An antibody Fv against ribosomal protein bS20

The surface that this binder covered was mostly helical and rich in arginine and lysine, with aromatic and aliphatic side chains among the charges. It belonged to small ribosomal subunit protein bS20 from the Bacteroidota/Chlorobiota group.

The target sequence was: MPQHASAVKRVRQSAARRLRNREHRSRMRTMVKRLLQTEDASVAKDLYPETQAYLDRLVTKGIIHRNKSAHYKSQISLHLNKVAR

The starting Fv was: VH: QVQLQQSGPRLVRPSQTLSLTCAISGDSISSSNVAWSWIRQSPSRGLEWLGRTYYRSSWNNDYAVSVKSRITVNPDTSRNQFTLQLNSVTPEDTALYYCARAQGYGSTIDGGALQYWGQGTLVTVSS VL: QSALTQPASVSGSPGQSITISCTGTSSDIDEDSEFNWYQQHPDKAPKVLLYEDSKRASGVSSRFSGSKSGNTASLTISGLQAEDQADYHCSSDDWLGDYVFGGGTKLTVL

Co-folded model of the target and the binder:
Amino acid sequence: MPQHASAVKRVRQSAARRLRNREHRSRMRTMVKRLLQTEDASVAKDLYPETQAYLDRLVTKGIIHRNKSAHYKSQISLHLNKVAR
Amino acid sequence: QVQLQQSGPRLVRPSQTLSLTCAISGDSISSSNVAWSWIRQSPSRGLEWLGRTYYRSSWNNDYAVSVKSRITVNPDTSRNQFTLQLNSVTPEDTALYYCARAQGYGSTIDGGALQYWGQGTLVTVSS
Amino acid sequence: QSALTQPASVSGSPGQSITISCTGTSSDIDEDSEFNWYQQHPDKAPKVLLYEDSKRASGVSSRFSGSKSGNTASLTISGLQAEDQADYHCSSDDWLGDYVFGGGTKLTVL
């Protein structure tokens, strides 16, 4: 089996994965920004379960590292505490 | 062919509002997959991204944390231009101000290259 | 305190190659964030050289190349010429997608 065909397949797969990761990262950032931009404590609290679930899925899929997910969750928690005052 | 032409006052007093305009030719402010940005440059801080406006289903804004409490970037679709307003200026806001168009790719405008720049406007904040 | 750290200055002789680094912190810069590079001559607006880590903008010489390893981007200029003397800026997006610049690097061609 020629190794050239295997190398071409790996290049194509790498490009597709990069594109998918950009889409996931963009969606993740949109969800986090929406939460961090709200000053209404009940709205922010209602947005968190969906955002947390998405972060957890991205860790499971290996798209983001669990340390990165923990960073986002920490920032969200600080915001939730801020707006609850 | 895309050109960004800046206008606005070059001297602003402390505590006043700095207002600059960026007029667009060769493109539409409502174009998809681009963002319309303001950047400033000073000897002490180098290049500093201030914020952007962009159209994606509706108008959206992102502002740098350092100026978020004082900045507004507004699109003006009827004049094909966008503006910077920076409130409560101090001498530390003295800088060379640029507008620029950032190119996005895919479904995101995050981190895109600033391909087209205005000519720059040196704004001095002084009494 | 920039999220992206560049050396303040670098120098090289005509015909040599030089490399300018740009390093982001892992807390501020996503590992998948992409870097852009700009050249700025005195009294001119910055001009994009590279985007998406290594892609050259239209009209940019192949003497300019870019790479990324981890959170460090590198701009390499081969065959240095007098007109390469300029300031060089890197940029990327932070963890929320907001744009950030490095502090800039002054290149002197000796």

All structures and binding effects here came from computation, not experiment. Numbering runs sequentially along each chain. Binder residues are marked VH or VL, and unmarked residues belong to the target.

At the start, acidic binder side chains formed salt bridges with R18, R22, R29, K33 and K68, while VL W95 lay against H71, Y72 and Q75. Each mutant was built on the incumbent, the best design up to that point.

1. VL E34→D/D94→K/W95→E rendered the binder less potent in the prediction. VL E34 had paired with R18 and R22, VL D94 had made a backbone hydrogen bond with R29, and the tryptophan had covered the patch around Y72. The mutant could not be placed reliably, so its new contacts were unknown.

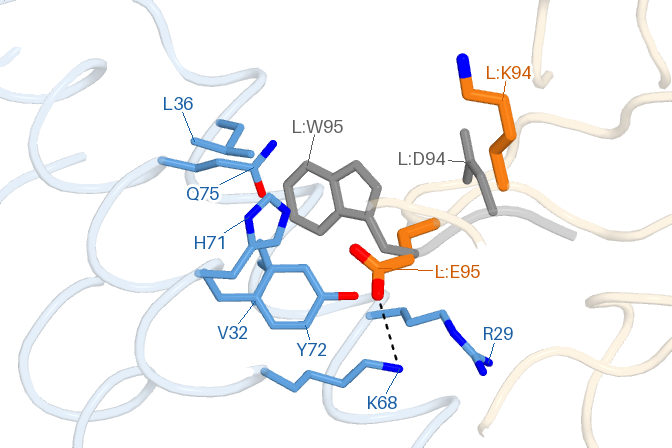
VL W95→E/D94→K is shown near target R29, H71, Y72 and Q75, with old side chains gray, new ones orange and target residues blue. Throughout, dashed lines are the polar contacts of just the one model drawn; the discussion ignores those that don't recur across predictions.

2. The VH T108→S/VL D32→F/D93→K change seemed to hurt computed binding. The serine gained a hydrogen bond to S26, and the phenylalanine still touched R25. However, VL K93 lost the salt bridge to R29, and neighboring backbone bonds to that arginine went too. Putting a positive charge near R29 was the likeliest cause.

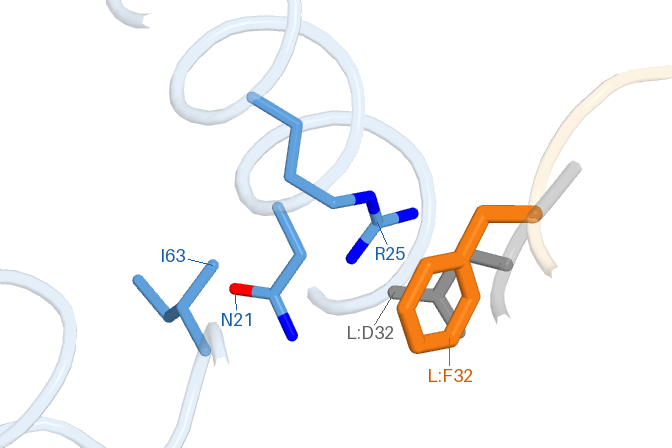
VL D32→F is shown beside target N21, R25 and I63.

3. Variant VH Y105→E/VL W95→E behaved, as modelled, like the incumbent, which stayed. VH E105 let go of R22, and VL E95 traded ring packing for a hydrogen bond to H71. New hydrogen bonds from VH Y54 to T30 and VH R56 to S26 may have offset the losses.

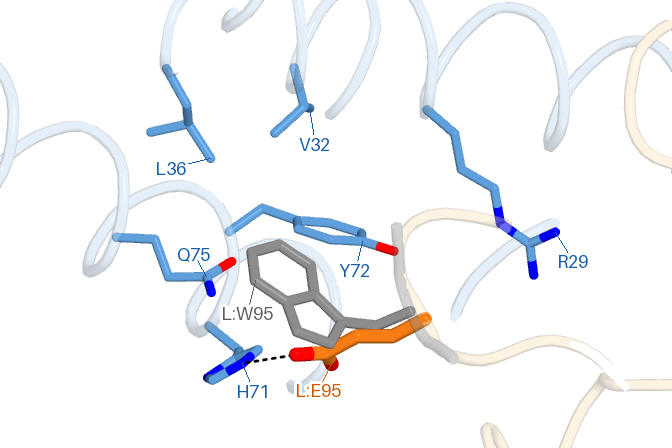
VL W95→E is shown with target R29, H71, Y72 and Q75.

4. VH S107→H/VL G97→E was predicted to render the binder far less potent. The serine had hydrogen-bonded to E23, and the glycine had only grazed R29 and K33. No dependable complex emerged, though larger side chains may have crowded either site.

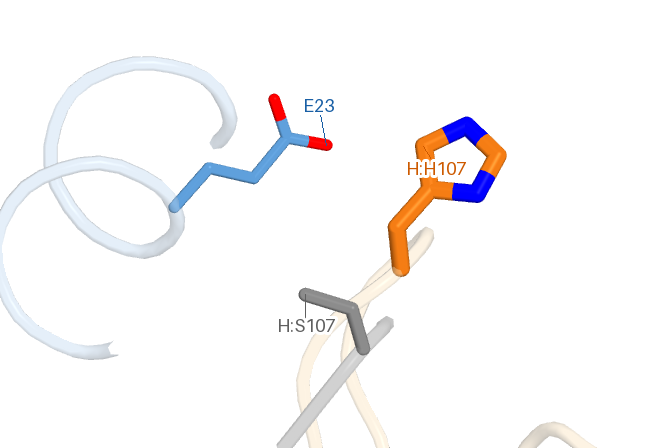
VH S107→H is shown next to target E23.

5. The VL L96→V/D98→G change seemed to weaken predicted binding. Both original residues had held K33, the leucine through packing and a backbone bond, the aspartate through a salt bridge. A shorter side chain and a missing charge plausibly loosened that grip, but the mutant's placement was uncertain.

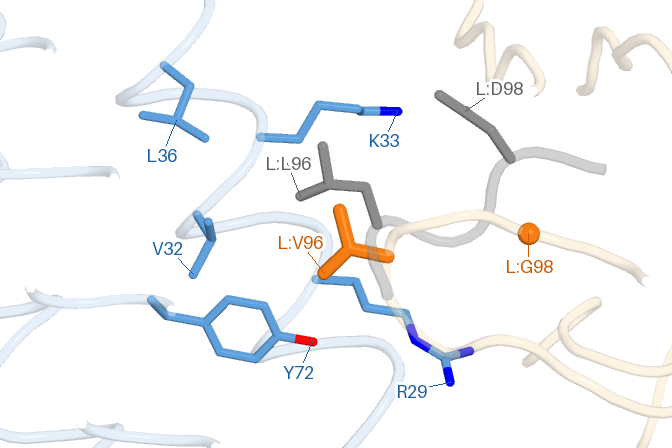
VL L96→V/D98→G is shown near target V32, K33 and L36.

6. Variant VH D110→Q/VL W95→K/L96→Y came out about equal to the incumbent in the calculation and was not kept. The glutamine exchanged a salt bridge with R29 for hydrogen bonds to S26 and T30. The lysine bonded to H71 and Q75, and the tyrosine spread across V32, K33 and L36. With the bridges from VH D62 and VL E34 to K33 and R18, respectively, also gone, gains and losses apparently cancelled.

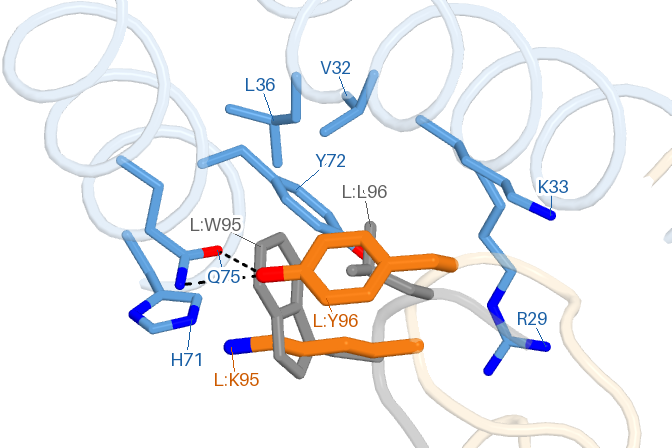
VL W95→K/L96→Y is shown among target V32, K33, L36, H71 and Q75.

7. VH Y105→E/VL S33→A/W95→N lowered the binder's expected potency. The glutamate reached L19 and paired with R22, while the alanine gave up only faint contacts. But the asparagine retained just Y72 of the tryptophan's partners, and VL L96 slipped off K33. Those losses probably outweighed the gain.

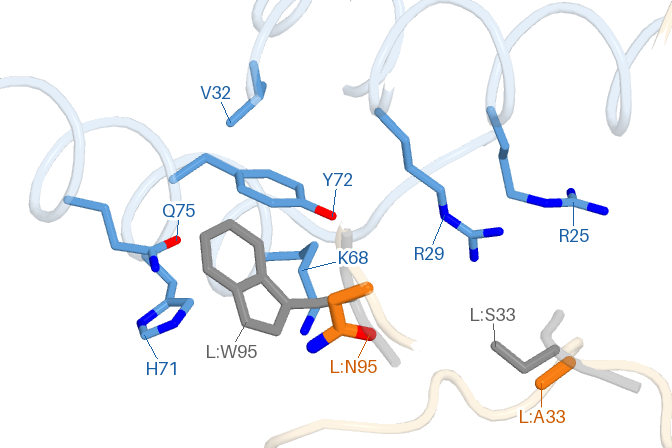
VL W95→N/S33→A is shown with target R25, R29, H71 and Y72.

8. The VL D94→K/G97→I/D98→S change seemed to hurt badly in the model, leaving no trustworthy bound structure. This stretch of CDR-L3 had faced R29 and K33. Removing acids while adding a lysine and extra bulk presumably suited those basic residues poorly.

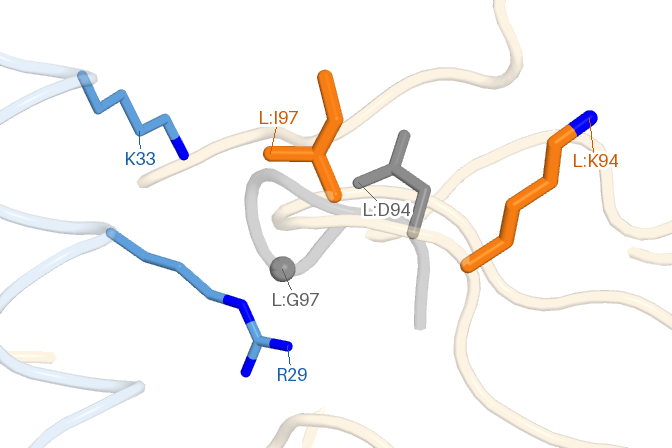
VL G97→I/D94→K is shown near target R29 and K33.

9. Variant VL D30→Y/D32→M/L96→N was computed to be a severely compromised binder. VL D30 had bridged R29 and K68, VL D32 had rested on R25, and VL L96 on K33. The new contacts could not be established, but tyrosine could not have replaced the aspartate's charge. The starting design remained the incumbent.

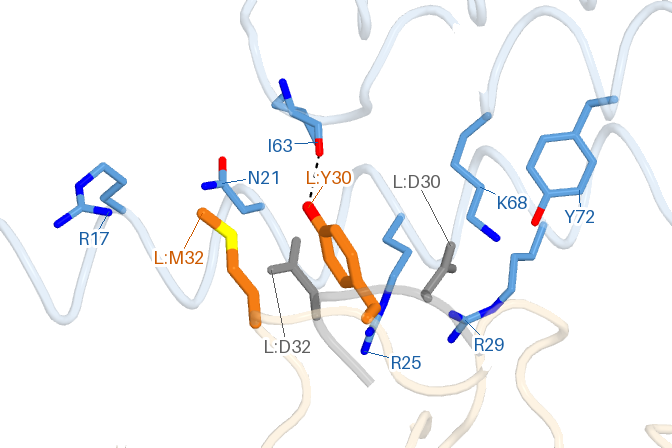
VL D30→Y/D32→M is shown beside target R25, R29 and K68.

10. VH Y105→E/S107→G rendered the binder far more potent in the prediction, and this mutant became the incumbent. The contacts did not readily explain why. Tyrosine packing against R22 and the serine's bond to E23 disappeared, and the glycine merely brushed R22. VH Y54 and VH R56 gained hydrogen bonds, but they had also done so in mutant 3, without net benefit. Perhaps glycine let CDR-H3 settle differently.

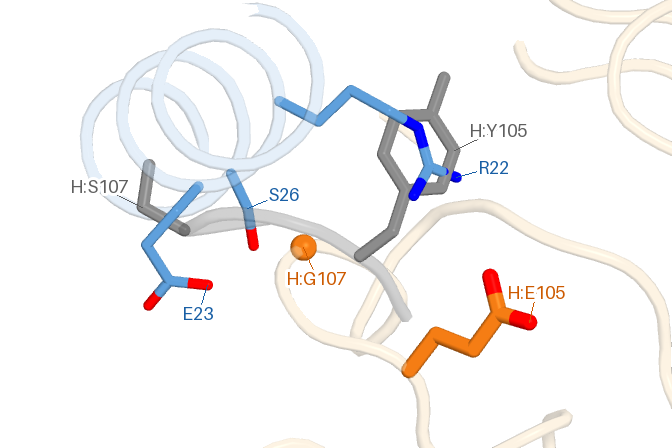
VH S107→G/Y105→E is shown near target R22, E23 and S26, with the old binder laid onto the new pose.

11. The VH N60→D/G112→Q/VL E52→Q change seemed to damage modelled binding greatly. VH D60 lost the hydrogen bond to R34, VH Q112 found no lasting partner, and VL Q52 gave up the salt bridge to R22. The bonds from VH Y54 to T30 and VH R56 to S26 also vanished, so the cost may have been spread widely.

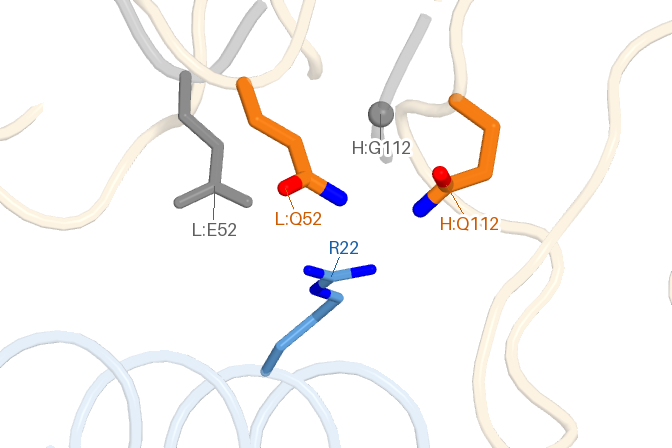
VL E52→Q/VH G112→Q is shown around target R22.

12. Variant VH G106→H/VL D32→V behaved as a much poorer binder in the calculation, with no convincing placement. In the incumbent, the glycine had made a backbone bond with R22, and the aspartate had touched R25 and paired with K68. Histidine may have distorted the loop, and valine offered K68 nothing polar.

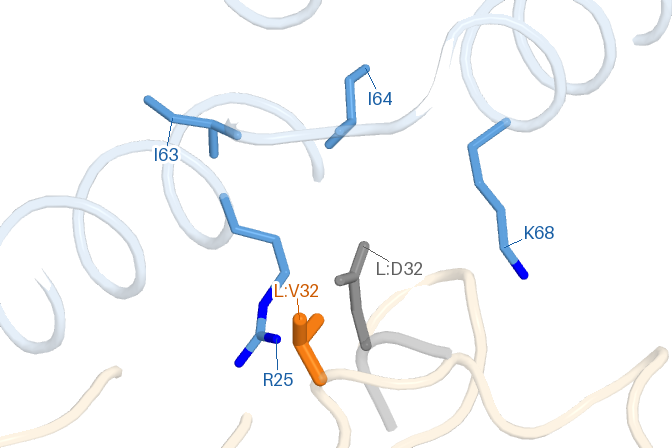
VL D32→V is shown with target R25, I63, I64 and K68.

13. VH S58→D/VL G97→K sharply reduced predicted potency. The serine had only skimmed R34, and the glycine R29 and K33, and the mutant's binding mode was unresolved. Acidic, hydrophobic and basic replacements of VL G97 had now all accompanied large losses. That suggested a need for glycine's small size or flexibility, although none was tested alone.

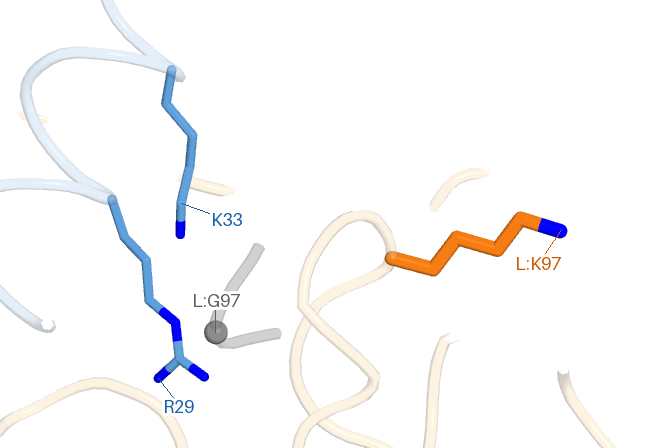
VL G97→K is shown near target R29 and K33, with the mutant laid onto the earlier design's pose.

14. The VL D32→Y/W95→E change seemed to help computed binding, and both mutations were carried forward. The tyrosine lay against R25, I64 and K68 and hydrogen-bonded to the H65 backbone. The glutamate took over the K68 salt bridge from VL D32 and bonded to H71 and Q75. Since that glutamate had brought no net gain in mutants 1 and 3, its value probably depended on its surroundings.

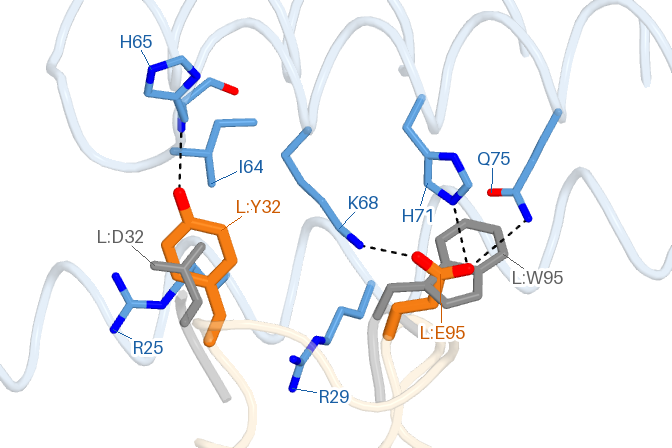
VL W95→E/D32→Y is shown among target R25, I64, H65, K68, H71 and Q75.

15. Variant VH R56→P/G111→D was modelled as a far weaker binder, and its position on the target was unclear. The arginine had hydrogen-bonded to S26 and T30, which proline's side chain could not do. The glycine had made no steady contact, but either mutation might have reshaped its loop.

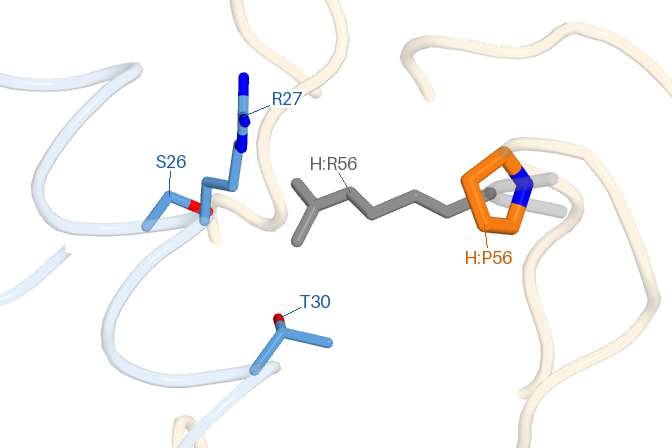
VH R56→P is shown near target S26, R27 and T30, with the mutant laid onto the earlier design's pose.

16. VH T108→V/Q115→D/VL Y99→D rendered the binder more potent in the prediction, giving a new incumbent. Where threonine had touched R22, valine also reached E23 and S26. VH E105 now met L19 and paired with R22, though VH R56 lost its bonds to S26 and T30. Neither new aspartate contacted the target steadily, but their charge may have helped at a distance.

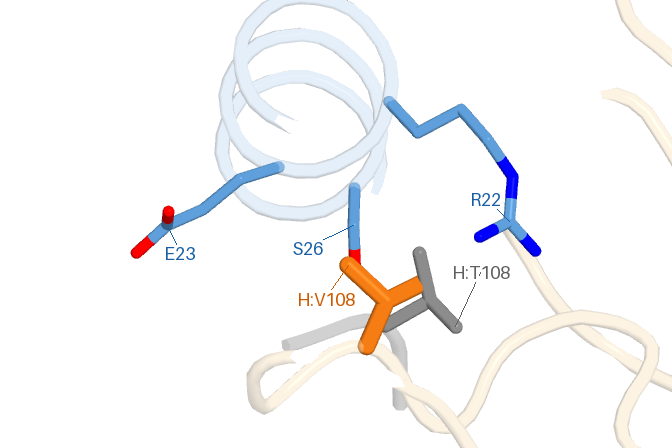
VH T108→V is shown against target R22, E23 and S26.

Mutant 16 was the best design overall, predicted to bind far better than the start and with a confidently modelled interface. It carried VH Y105→E/S107→G/T108→V/Q115→D and VL D32→Y/W95→E/Y99→D.

Its sequence was: VH: QVQLQQSGPRLVRPSQTLSLTCAISGDSISSSNVAWSWIRQSPSRGLEWLGRTYYRSSWNNDYAVSVKSRITVNPDTSRNQFTLQLNSVTPEDTALYYCARAQGEGGVIDGGALDYWGQGTLVTVSS VL: QSALTQPASVSGSPGQSITISCTGTSSDIDEYSEFNWYQQHPDKAPKVLLYEDSKRASGVSSRFSGSKSGNTASLTISGLQAEDQADYHCSSDDELGDDVFGGGTKLTVL

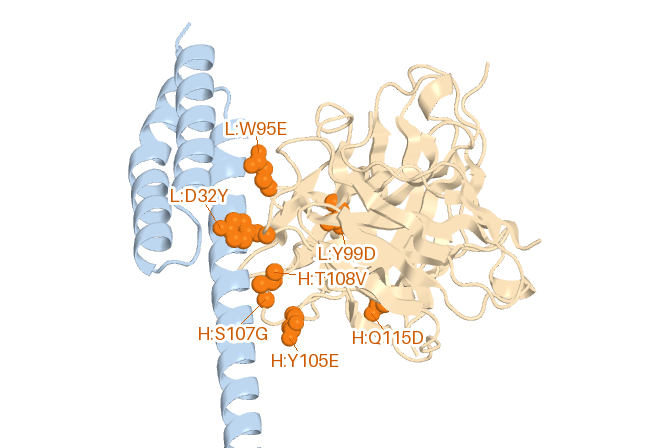
The whole final complex is shown with the target pale blue, the binder pale orange and the side chains that differ from the start as orange spheres.

So what did this target want? Because mutations always came in groups, each preference was an inference. Above all, the predictions favored acids placed against its basic residues: VH E105 and VL E34 at R22, VL D30 and VL D93 at R29, VL D30 and VL E95 at K68, and VH D62 and VL D98 at K33. VH D110 also paired with R29, although one mutant tolerated glutamine there.

Between those charges, the predictions favored close packing: tyrosine at VL 32 against R25 and I64, a large hydrophobic residue at VL 96 over V32, K33 and L36, and valine at VH 108 beside glycine at VH 107. They disfavored lysine at VL 93 or VL 94, removal of the acids at VL 30, VL 52 or VL 98, and every replacement tried for VL G97. Added negative charge was not enough on its own. The best predicted binders gave their key acids a partner and kept the glycines in the contacting loops.